The target is the Inclusion body clearance protein iml2 from Pseudocercospora, and the sequence may cover only one domain of it: MMSLAEDLTPRYFQNRTLSDLDAHAKIKHAVYQIDYAQKCFAAGDFTSCKGACEEIVSLPEEGRSKAIRAKAYMLLARAEVEGVWWQRSSNAQHALECWDLVIERDSSAHSRFPIDQALKYRIEAEKMYKEAQRAGVDIAAACAERSRFFQATSSQGLKNKTSATLL
The binder is a nanobody, numbered straight along its chain rather than by an antibody scheme, and it starts as: QVQLVESGGGLVQPGGRLRLSCAASGFTSSIKYMQWYRQSPGTERELVAAILIKSGRSDYGDSVKGRFTISRDNAKTTVYLEMNSLKPEDTATYYCSAYAKGETYWGRGTQVTVSS

Backbone model:
Amino acid sequence: MMSLAEDLTPRYFQNRTLSDLDAHAKIKHAVYQIDYAQKCFAAGDFTSCKGACEEIVSLPEEGRSKAIRAKAYMLLARAEVEGVWWQRSSNAQHALECWDLVIERDSSAHSRFPIDQALKYRIEAEKMYKEAQRAGVDIAAACAERSRFFQATSSQGLKNKTSATLL
Amino acid sequence: QVQLVESGGGLVQPGGRLRLSCAASGFTSSIKYMQWYRQSPGTERELVAAILIKSGRSDYGDSVKGRFTISRDNAKTTVYLEMNSLKPEDTATYYCSAYAKGETYWGRGTQVTVSS
């Protein structure tokens, strides 16, 4: 069963759109894709990790796949996987929303995903969100310093132009 | 009307203890989890502790793990934060939050000051 699951990973789906799969096959694909993505991340193959996670989150929303979708968004919130801070921030926020839905829909103690693990992962996702936001603040501060520098040099050049343009 | 009311803040010496309370009222949907956050002037708001209301399972921010304990009462309408071995860096405004039916609610906060 485990080897069959690995055989159904990216090679199986290379020449088909995800919309061609029925609902059961889509859930099975997402299960195997998140495992593949986690292995790629551990091996330092961040390009393959990113591709697998993006495929997972592009699937139509399925109630039972919220934890898998949340895990994919958490990988997409990693700086190793996504270099753009505002995209990491967006991905972390999506992960938070997914974990909240997992917690909200726990109508029994026997859900397929232990609810106490959902709380732990939500705490991690919030940390990722704050880390991405901090990176954005640092970039904004750097841009503000550059803008002040350019305005100062423009004022110097403008003074020179004023002398030259007395026509 | 939905309301979260924090209490129990105050001035305490380093190494001391405090117990914060957050009373929830007016909720028409069940609260799924509650949290404590804290913020000092000029810093980002920091997660301190979180608890699942139904099960009582909890987790903590790294800076307070082992020193603080979050809990809830039997009626599941009040959460507590037991704060032990307090340090000057624990000085902050402590905020309670609650999550219910897709919405996060916030209290007004209670001040904790740890100073000799």
């Amino acid at each position: 069963m485990m080897s069959l699951a690995e055989d159904l990973t990216p090679r199986y789906f290379q020449n088909r759109t995800l919309s061609d799969l029925d609902a059961h096959a889509k859930i099975k694909h997402a299960v195997y894709q998140i495992d593949y993505a986690q292995k790629c991340f551990a091996a330092g193959d961040f390009t393959s990790c990113k591709g697998a996670c993006e495929e997972i989150v592009s699937l139509p929303e399925e109630g039972r796949s919220k934890a898998i979708r949340a895990k994919a968004y958490m990988l997409l919130a990693r700086a190793e996987v996504e270099g753009v801070w505002w995209q990491r921030s967006s991905n972390a926020q999506h992960a938070l929303e997914c974990w909240d839905l997992v917690i909200e829909r726990d109508s029994s103690a026997h859900s397929r995903f232990p609810i106490d693990q959902a709380l732990k992962y939500r705490i991690e996702a919030e940390k990722m969100y704050k880390e991405a936001q901090r990176a954005g603040v640092d970039i904004a501060a750097a841009c503000a310093e550059r803008s002040r520098f350019f305005q100062a040099t423009s004022s110097q050049g403008l003074k020179n132009k004023t002398s030259a343009t007395l026509l | 009307q939905v309301q979260l009311v924090e209490s129990g803040g105050g001035l305490v010496q380093p190494g001391g203890r405090l117990r914060l309370s957050c009373a929830a009222s007016g909720f028409t949907s069940s609260i799924k989890y509650m949290q404590w956050y804290r913020q000092s002037p000029g810093t980002e708001r920091e997660l301190v502790a979180a608890i699942l209301i139904k099960s009582g399972r909890s987790d903590y921010g790294d800076s307070v793990k082992g020193r603080f304990t979050i809990s809830r009462d039997n009626a599941k309408t009040t959460v507590y934060l037991e704060m032990n071995s307090l340090k000057p860096e624990d000085t902050a405004t402590y905020y309670c939050s609650a999550y219910a039916k897709g919405e996060t609610y916030w209290g007004r906060g209670t001040q904790v000051t740890v100073s000799s």

The site is a helical surface on the target running from D100 to R134. Apolar residues (L101, I103, I115, L119, I123) sit among acidic ones (D100, E104, D116, E126) and basic ones (K120, R122, K127, K130, R134). In the starting binder, CDR1 brings K32 against E104, and Y33 against D100, I103 and R122. CDR2 lays A50 and L52 over L119, with R57 paired to D116. CDR3 reaches E104 through Y99, K101 and G102, while framework residues such as Y37 and L47 cover E126 and I123. Structures and outcomes here are all computed, and none has been measured. Each variant is compared with the parent, meaning the best design so far.

The first mutation is G102→R, in CDR3. G102 has no side chain to offer; its backbone makes an H-bond to the target's E104. Predicted affinity for the G102→R variant goes up, by a plain margin, and it becomes the parent. R102 sits lightly against L101 and E104, while the binder's Y99 loses its packing on E104. The contact list does not grow, so it explains the gain poorly; a positive charge arriving near acidic E104 is a likely contributor.

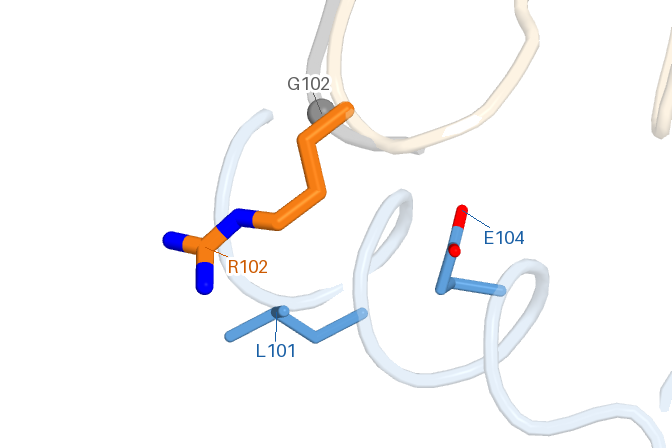
G102→R in close-up, with the old residue gray, the new side chain orange, and the target's L101 and E104 blue. Only one of the repeated predictions is pictured each time, with dashes for its possible hydrogen bonds; the text goes by what most predictions agree on, which may be fewer bonds.

The next mutation, D59→F, falls at the edge of CDR2. D59 packs on the target's I123, an acidic residue against an apolar one. Applied to the parent, D59→F is predicted to disfavor binding strongly, and the parent stays as it was. The model does not settle on a reliable placement for this variant, so there are no new contacts to read. On paper an aromatic ring should suit I123 better than a carboxylate does, so the contacts leave this result unexplained.

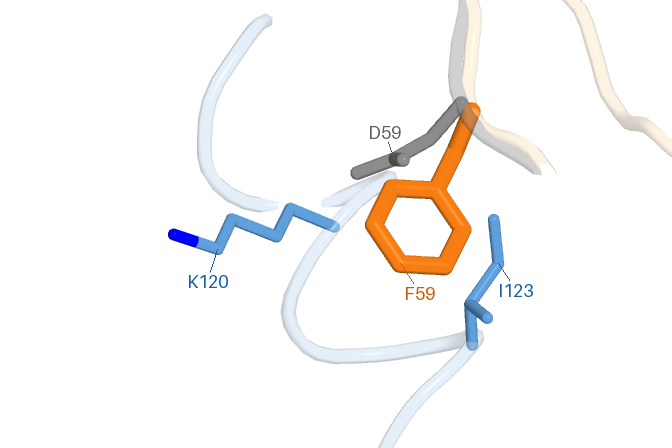
D59→F, with the variant laid onto the parent's pose, near the target's K120 and I123.

K32→L moves to CDR1. K32 packs on E104, setting a positive charge beside a negative one. Per the model, binding after K32→L, relative to the parent, moves sharply downward, and the mutation is dropped. No trustworthy pose comes back. Leucine keeps some of the bulk but none of the charge, and losing that charge opposite E104 is the likely cost.

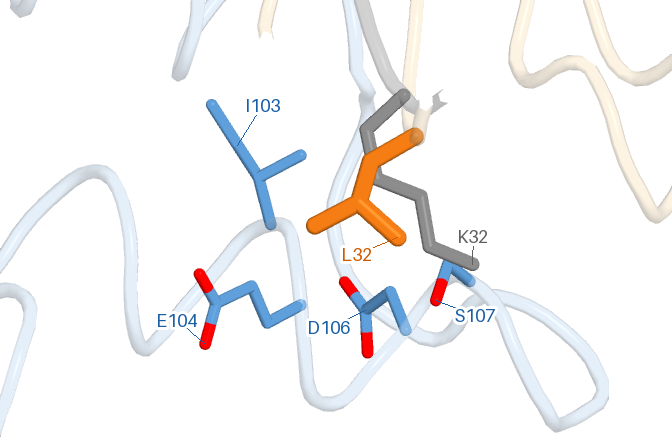
K32→L in close-up, with the target's I103, E104, D106 and S107.

L52→F tests the middle of CDR2. In the parent, L52 packs on the target's I103, D116 and L119. Predicted affinity for the L52→F variant goes down by a large margin, so L52 stays. The model cannot place the variant with confidence. Phenylalanine is also apolar, so polarity is not the obvious problem; its larger ring may simply not fit the space that leucine fills.

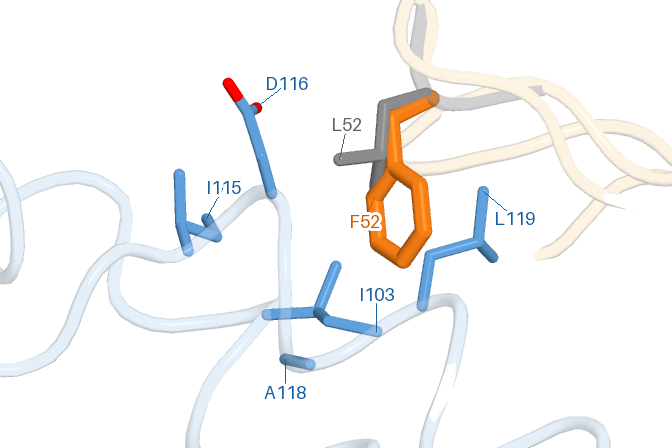
L52→F, with the variant laid onto the parent's pose, near the target's I103, I115, D116, A118 and L119.

Now four mutations arrive together: I51→M, S55→H and D59→F in CDR2, and E103→K in CDR3. I51 makes only light contact with L119, S55 H-bonds to D116, D59 packs on I123, and E103 has no steady partner on the target. Applied to the parent, the set is predicted to favor binding by a plain margin, and all four mutations are carried forward. F59 now spreads over D116, L119, K120 and I123, and H55 packs on I115. M51 still only grazes L119, and K103 still touches nothing steadily. Elsewhere Y33 gains packing on L119 as A50 loses its own. The wider apolar contact from F59 is a plausible source of the gain, but the four came as a group, and D59→F did poorly alone on the earlier parent. The credit stays shared.

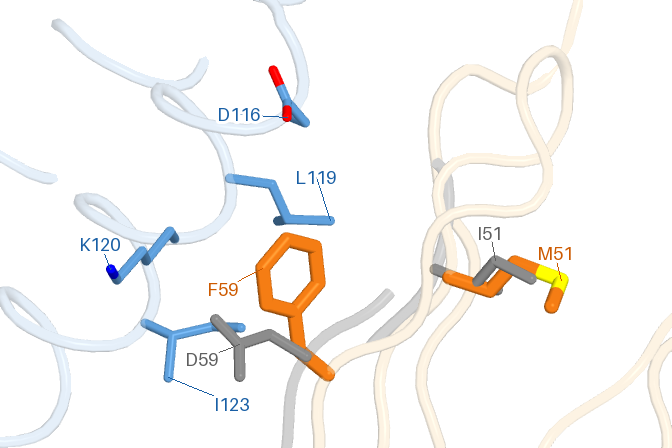
D59→F and I51→M in close-up, with the target's D116, L119, K120 and I123.

Back in CDR1, the mutation is K32→V. In the new parent, K32 packs on both I103 and E104. Per the model, binding after K32→V, relative to the parent, moves downward by a large margin, and K32 is kept. This time the pose is readable, and V32 packs on the same two residues, I103 and E104. With the contacts unchanged, the missing positive charge beside E104 is the likeliest reason, in line with K32→L.

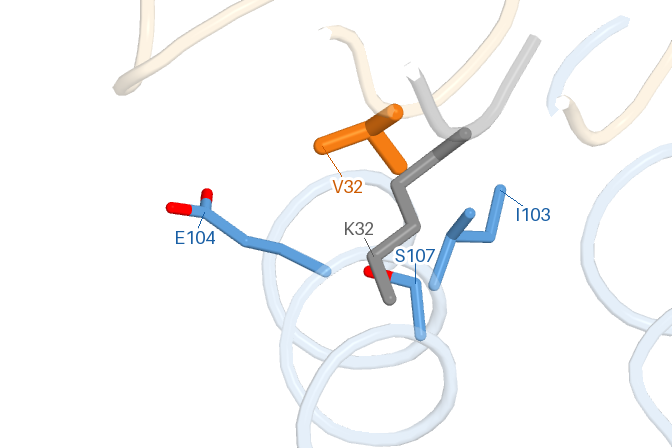
K32→V in close-up, with the target's I103, E104 and S107.

L52→W puts the largest aromatic side chain at the center of CDR2, where L52 packs on I115, D116 and L119. Predicted affinity for the L52→W variant goes down steeply, and the parent is unchanged. The placement is too uncertain to read. As with phenylalanine, excess bulk is a reasonable inference.

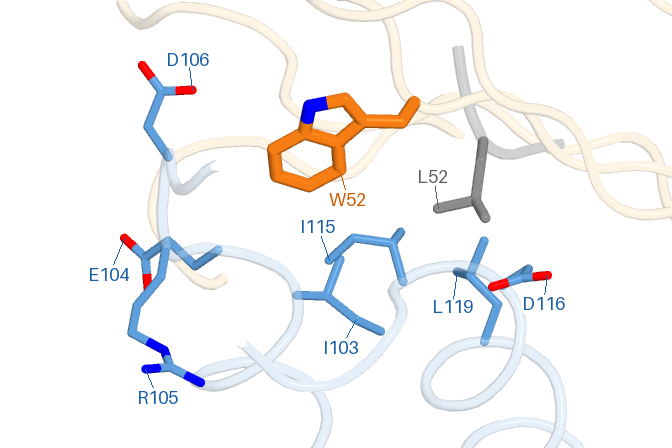
L52→W in close-up, with the target's I103, E104, R105, D106, I115, D116 and L119.

The next variant combines R57→Q and F59→L in CDR2 with Y99→E and K101→V in CDR3. R57 packs on D116 and forms a salt bridge with it, F59 covers D116, L119, K120 and I123, Y99 packs on D100, and the backbone of K101 H-bonds to E104. Applied to the parent, this set is predicted to disfavor binding strongly, and none of it is kept. No dependable pose emerges. Y99→E would bring a negative charge toward acidic D100, which could hurt, but the set cannot show which change matters most.

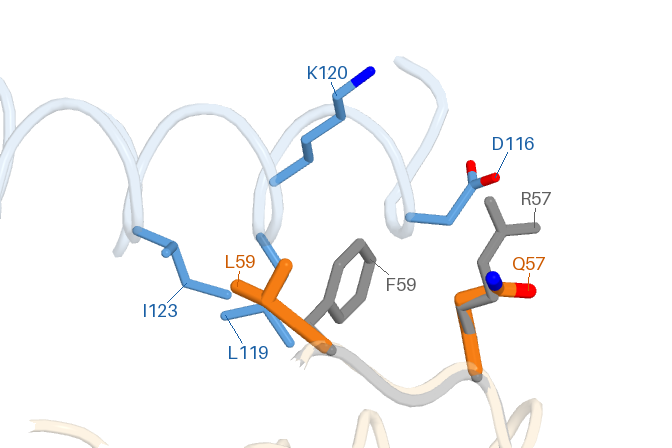
R57→Q and F59→L, with the variant laid onto the parent's pose, near the target's D116, L119, K120 and I123.

K101→R is a conservative swap in CDR3, one positive side chain for another. K101 meets the target through its backbone, with an H-bond to E104. Per the model, binding after K101→R, relative to the parent, moves neither up nor down to any real degree, and the parent keeps K101. R101 makes the same backbone H-bond to E104. That fits the outcome: the charge is preserved, and so is the one listed contact, which does not depend on the side chain.

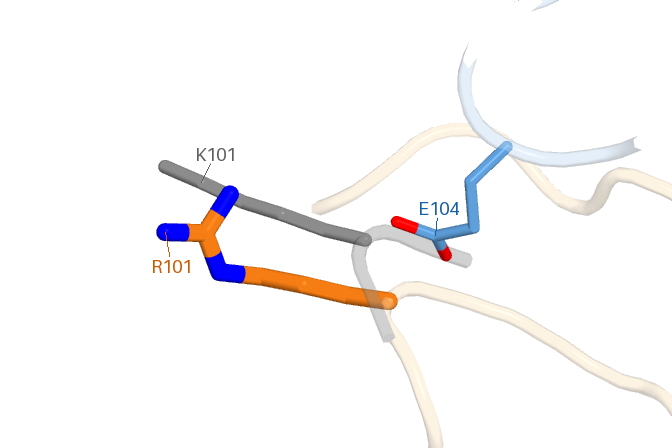
K101→R in close-up, with the target's E104.

Another group follows: R57→Y, F59→R, K101→R and R102→Y. R57 is paired with D116, F59 lies over D116, L119, K120 and I123, K101 holds E104 by its backbone, and R102 packs on L101 while its backbone also H-bonds to E104. Predicted affinity for this variant goes down by a large margin, and the parent stands. The model offers no firm pose. K101→R looks neutral by itself, so suspicion falls on the other three. F59→R would set a positive charge near K120, a likely liability, though the group does not isolate it.

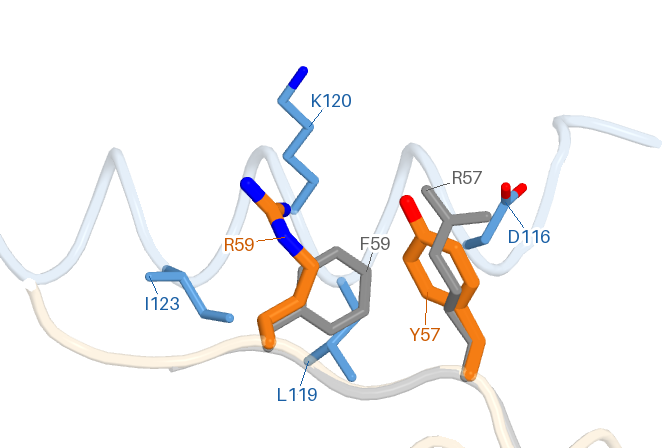
R57→Y and F59→R, with the variant laid onto the parent's pose, near the target's D116, L119, K120 and I123.

The next set is K32→M, L52→F, R57→Y and Y99→R. It touches the lysine that packs on I103 and E104, the leucine on I115, D116 and L119, the arginine bridged to D116, and the tyrosine on D100. Applied to the parent, the set is predicted to disfavor binding strongly, and all four are discarded. Again no pose can be trusted. K32→M removes the charge facing E104, and L52→F already did badly alone on an earlier parent, so either could contribute; R57→Y and Y99→R remain unresolved.

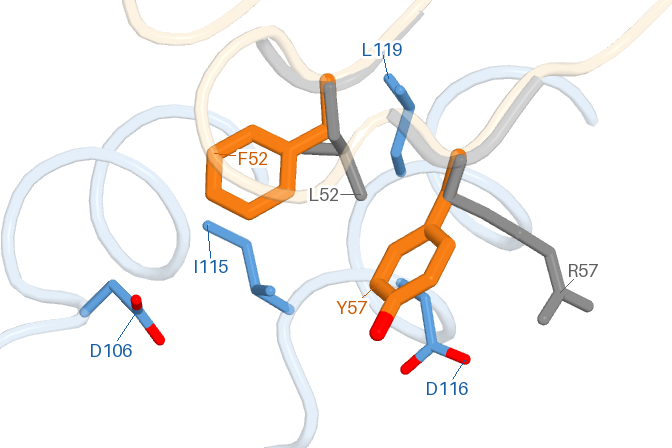
L52→F and R57→Y, with the variant laid onto the parent's pose, near the target's D106, I115, D116 and L119.

H55→S returns one CDR2 position to its starting residue while the rest of the parent stays put. H55 packs on I115. Per the model, binding after H55→S, relative to the parent, moves sharply downward, so H55 stays. The variant has no reliable pose. Serine is much smaller than histidine and has little to lay against I115, which is the probable loss. In this context, then, H55 is predicted to matter in its own right.

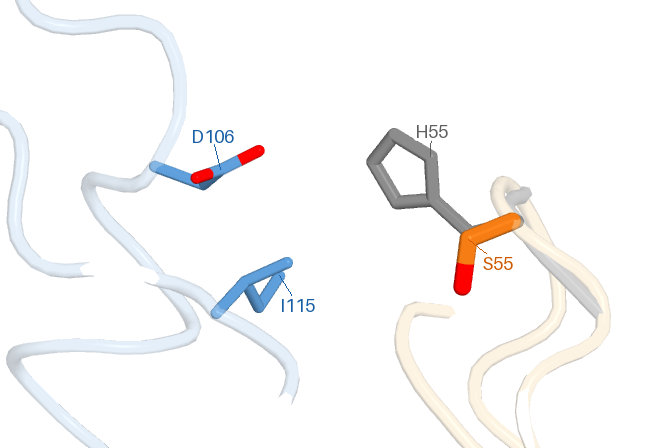
H55→S, with the variant laid onto the parent's pose, near the target's D106 and I115.

R102→G likewise restores the starting residue in CDR3. R102 packs on L101, and its backbone H-bonds to E104. Predicted affinity for the R102→G variant goes down by a large margin, and R102 is retained. The pose is not dependable. Glycine can still offer a backbone H-bond, as it does in the starting design, so the likely loss is the side chain, with its packing on L101 and its positive charge near E104.

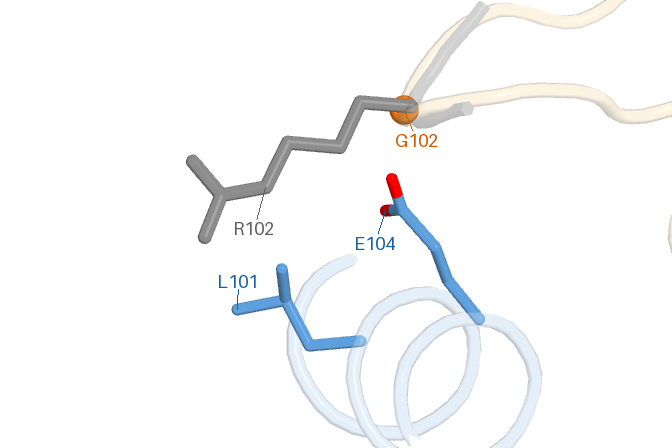
R102→G in close-up, with the target's L101 and E104.

L52→I is the mildest change yet at this position, swapping one apolar side chain for another of the same size but different branching. L52 packs on I115, D116 and L119. Applied to the parent, L52→I is predicted to disfavor binding strongly, and leucine remains. No confident placement is available to show what shifts. Since size and polarity are matched, side-chain shape is the natural suspect.

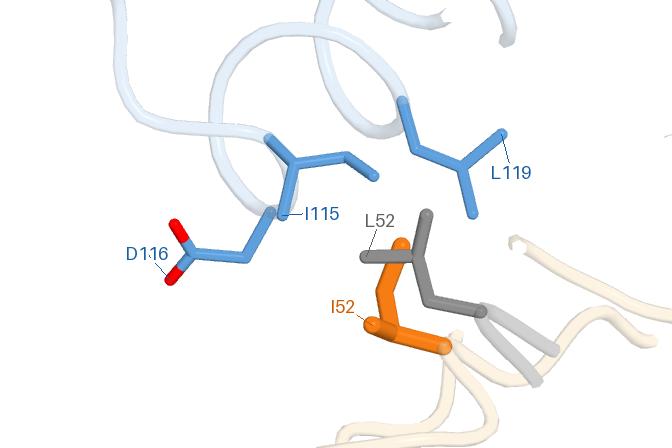
L52→I in close-up, with the target's I115, D116 and L119.

Four mutations come together again: K32→F, A50→M, L52→Y and H55→Y. K32 packs on I103 and E104, A50 lightly touches L119 and I123, L52 packs on I115, D116 and L119, and H55 packs on I115. Per the model, binding after this set, relative to the parent, moves downward by a large margin, and nothing is carried forward. The pose is unreliable. The loss of charge at K32 and the added bulk at L52 both fit the earlier pattern, while A50→M and H55→Y cannot be judged separately.

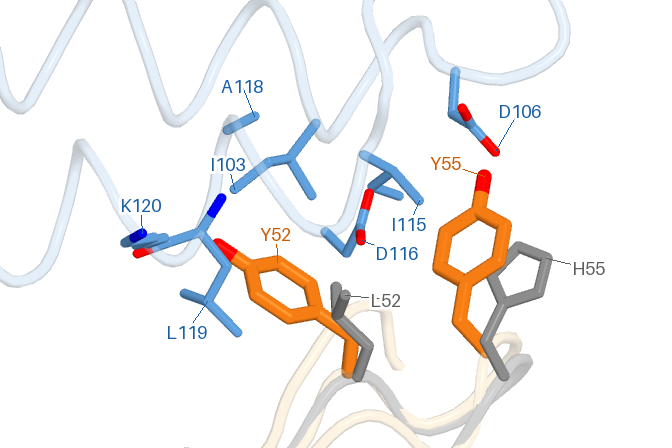
L52→Y and H55→Y, with the variant laid onto the parent's pose, near the target's I103, D106, I115, D116, A118, L119 and K120.

R57→A trims a CDR2 side chain to a single methyl group. R57 packs on the target's D116 and forms a salt bridge with it. Predicted affinity for the R57→A variant goes up by a plain margin, and A57 enters the parent. Only a light touch on D116 remains. The contacts do not explain this, since a salt bridge disappears and nothing listed replaces it. One possibility is that the bridge earns little at a surface where both partners also interact with water.

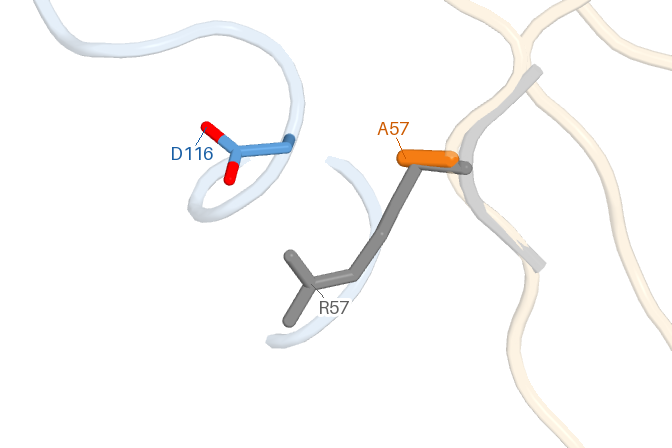
R57→A in close-up, with the target's D116.

L52→Q replaces the central leucine with a polar side chain of similar length. L52 still packs on I115, D116 and L119. Applied to the parent, L52→Q is predicted to disfavor binding strongly, and L52 is kept. The binder settles in a different pose, in which Q52 has no steady contact with the target. A polar amide is a poor match for I115 and L119, which probably contributes.

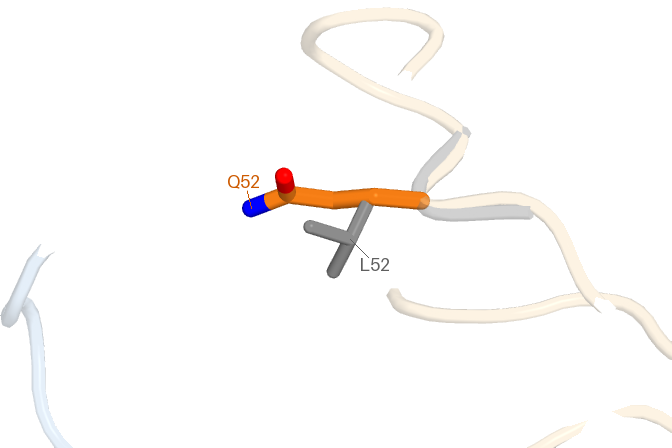
L52→Q, with the old binder laid onto the new pose, where no target residue lies close enough to be drawn.

Y33→L goes to CDR1. Y33 H-bonds to D100 and R122 and packs on I103, L119 and R122. Per the model, binding after Y33→L, relative to the parent, moves downward, plainly though less steeply than in the L52 variants, and Y33 stays. L33 only brushes L119 and R122, and the pose shifts. L52 picks up I103, and K54 and H55 reach S107, but K32 loses its packing on E104 and Y37 loses both its H-bond to E126 and its packing there. Leucine has neither the hydroxyl nor the aromatic ring of tyrosine, so losing the H-bonds is a likely part of the cost.

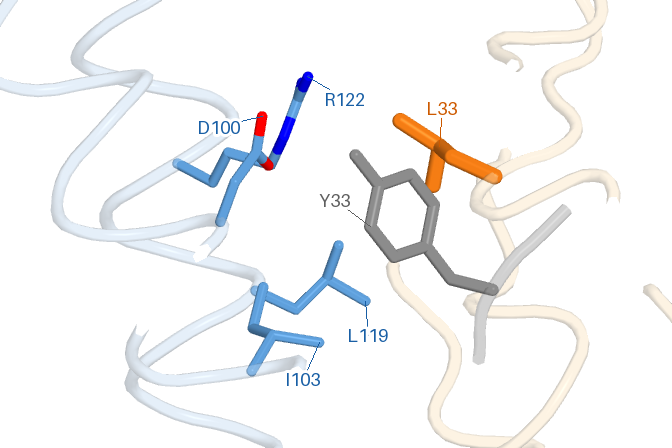
Y33→L in close-up, with the target's D100, I103, L119 and R122.

The best design overall is therefore the R57→A variant, which carries I51→M, S55→H, R57→A, D59→F, G102→R and E103→K relative to the start. Its predicted binding is far better than the starting design's, and the model is confident of its interface: QVQLVESGGGLVQPGGRLRLSCAASGFTSSIKYMQWYRQSPGTERELVAAMLIKHGASFYGDSVKGRFTISRDNAKTTVYLEMNSLKPEDTATYYCSAYAKRKTYWGRGTQVTVSS

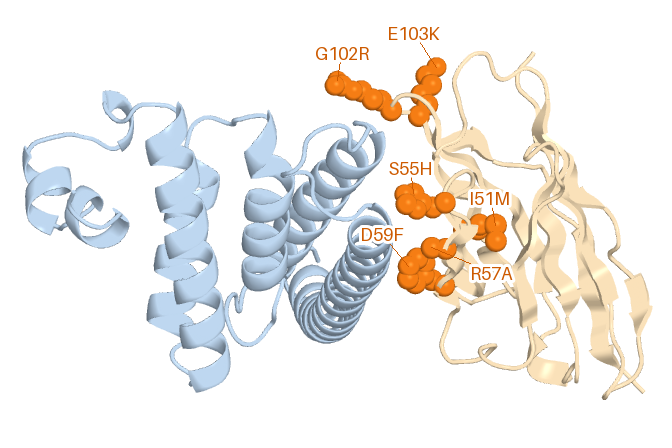
The whole final complex, with the target pale blue, the binder pale orange, and the side chains that differ from the start as orange spheres.

What the predictions favor at this site is a small apolar core framed by well-placed polar and charged groups. Position 52 wants leucine: phenylalanine, tryptophan, isoleucine and glutamine each fail alone, so neither apolar character nor similar size is enough. Position 32 wants a positive charge near E104, since leucine and valine both fail, the latter with its contacts intact. Position 33 favors tyrosine, which combines H-bonds to D100 and R122 with packing on I103 and L119. Position 55 favors histidine over serine against I115, and position 102 favors arginine over glycine beside L101 and E104, a preference seen in both directions. At 101, lysine and arginine are interchangeable, as the contact with E104 comes from the backbone.

Other lessons are less certain. F59 offers broad contact across L119 and I123, but it fails alone on an early parent and succeeds only in company, so its value seems to depend on context. Position 57 does better as alanine than as arginine, a reminder that a visible salt bridge is not proof of a useful one. Y99 changes only within losing groups, and Y37, E44, R45 and L47 are never varied, so their contacts suggest roles without testing them. The predictions advise against extra bulk or polarity at 52, against removing the charge at 32, and against shrinking 55 or 102.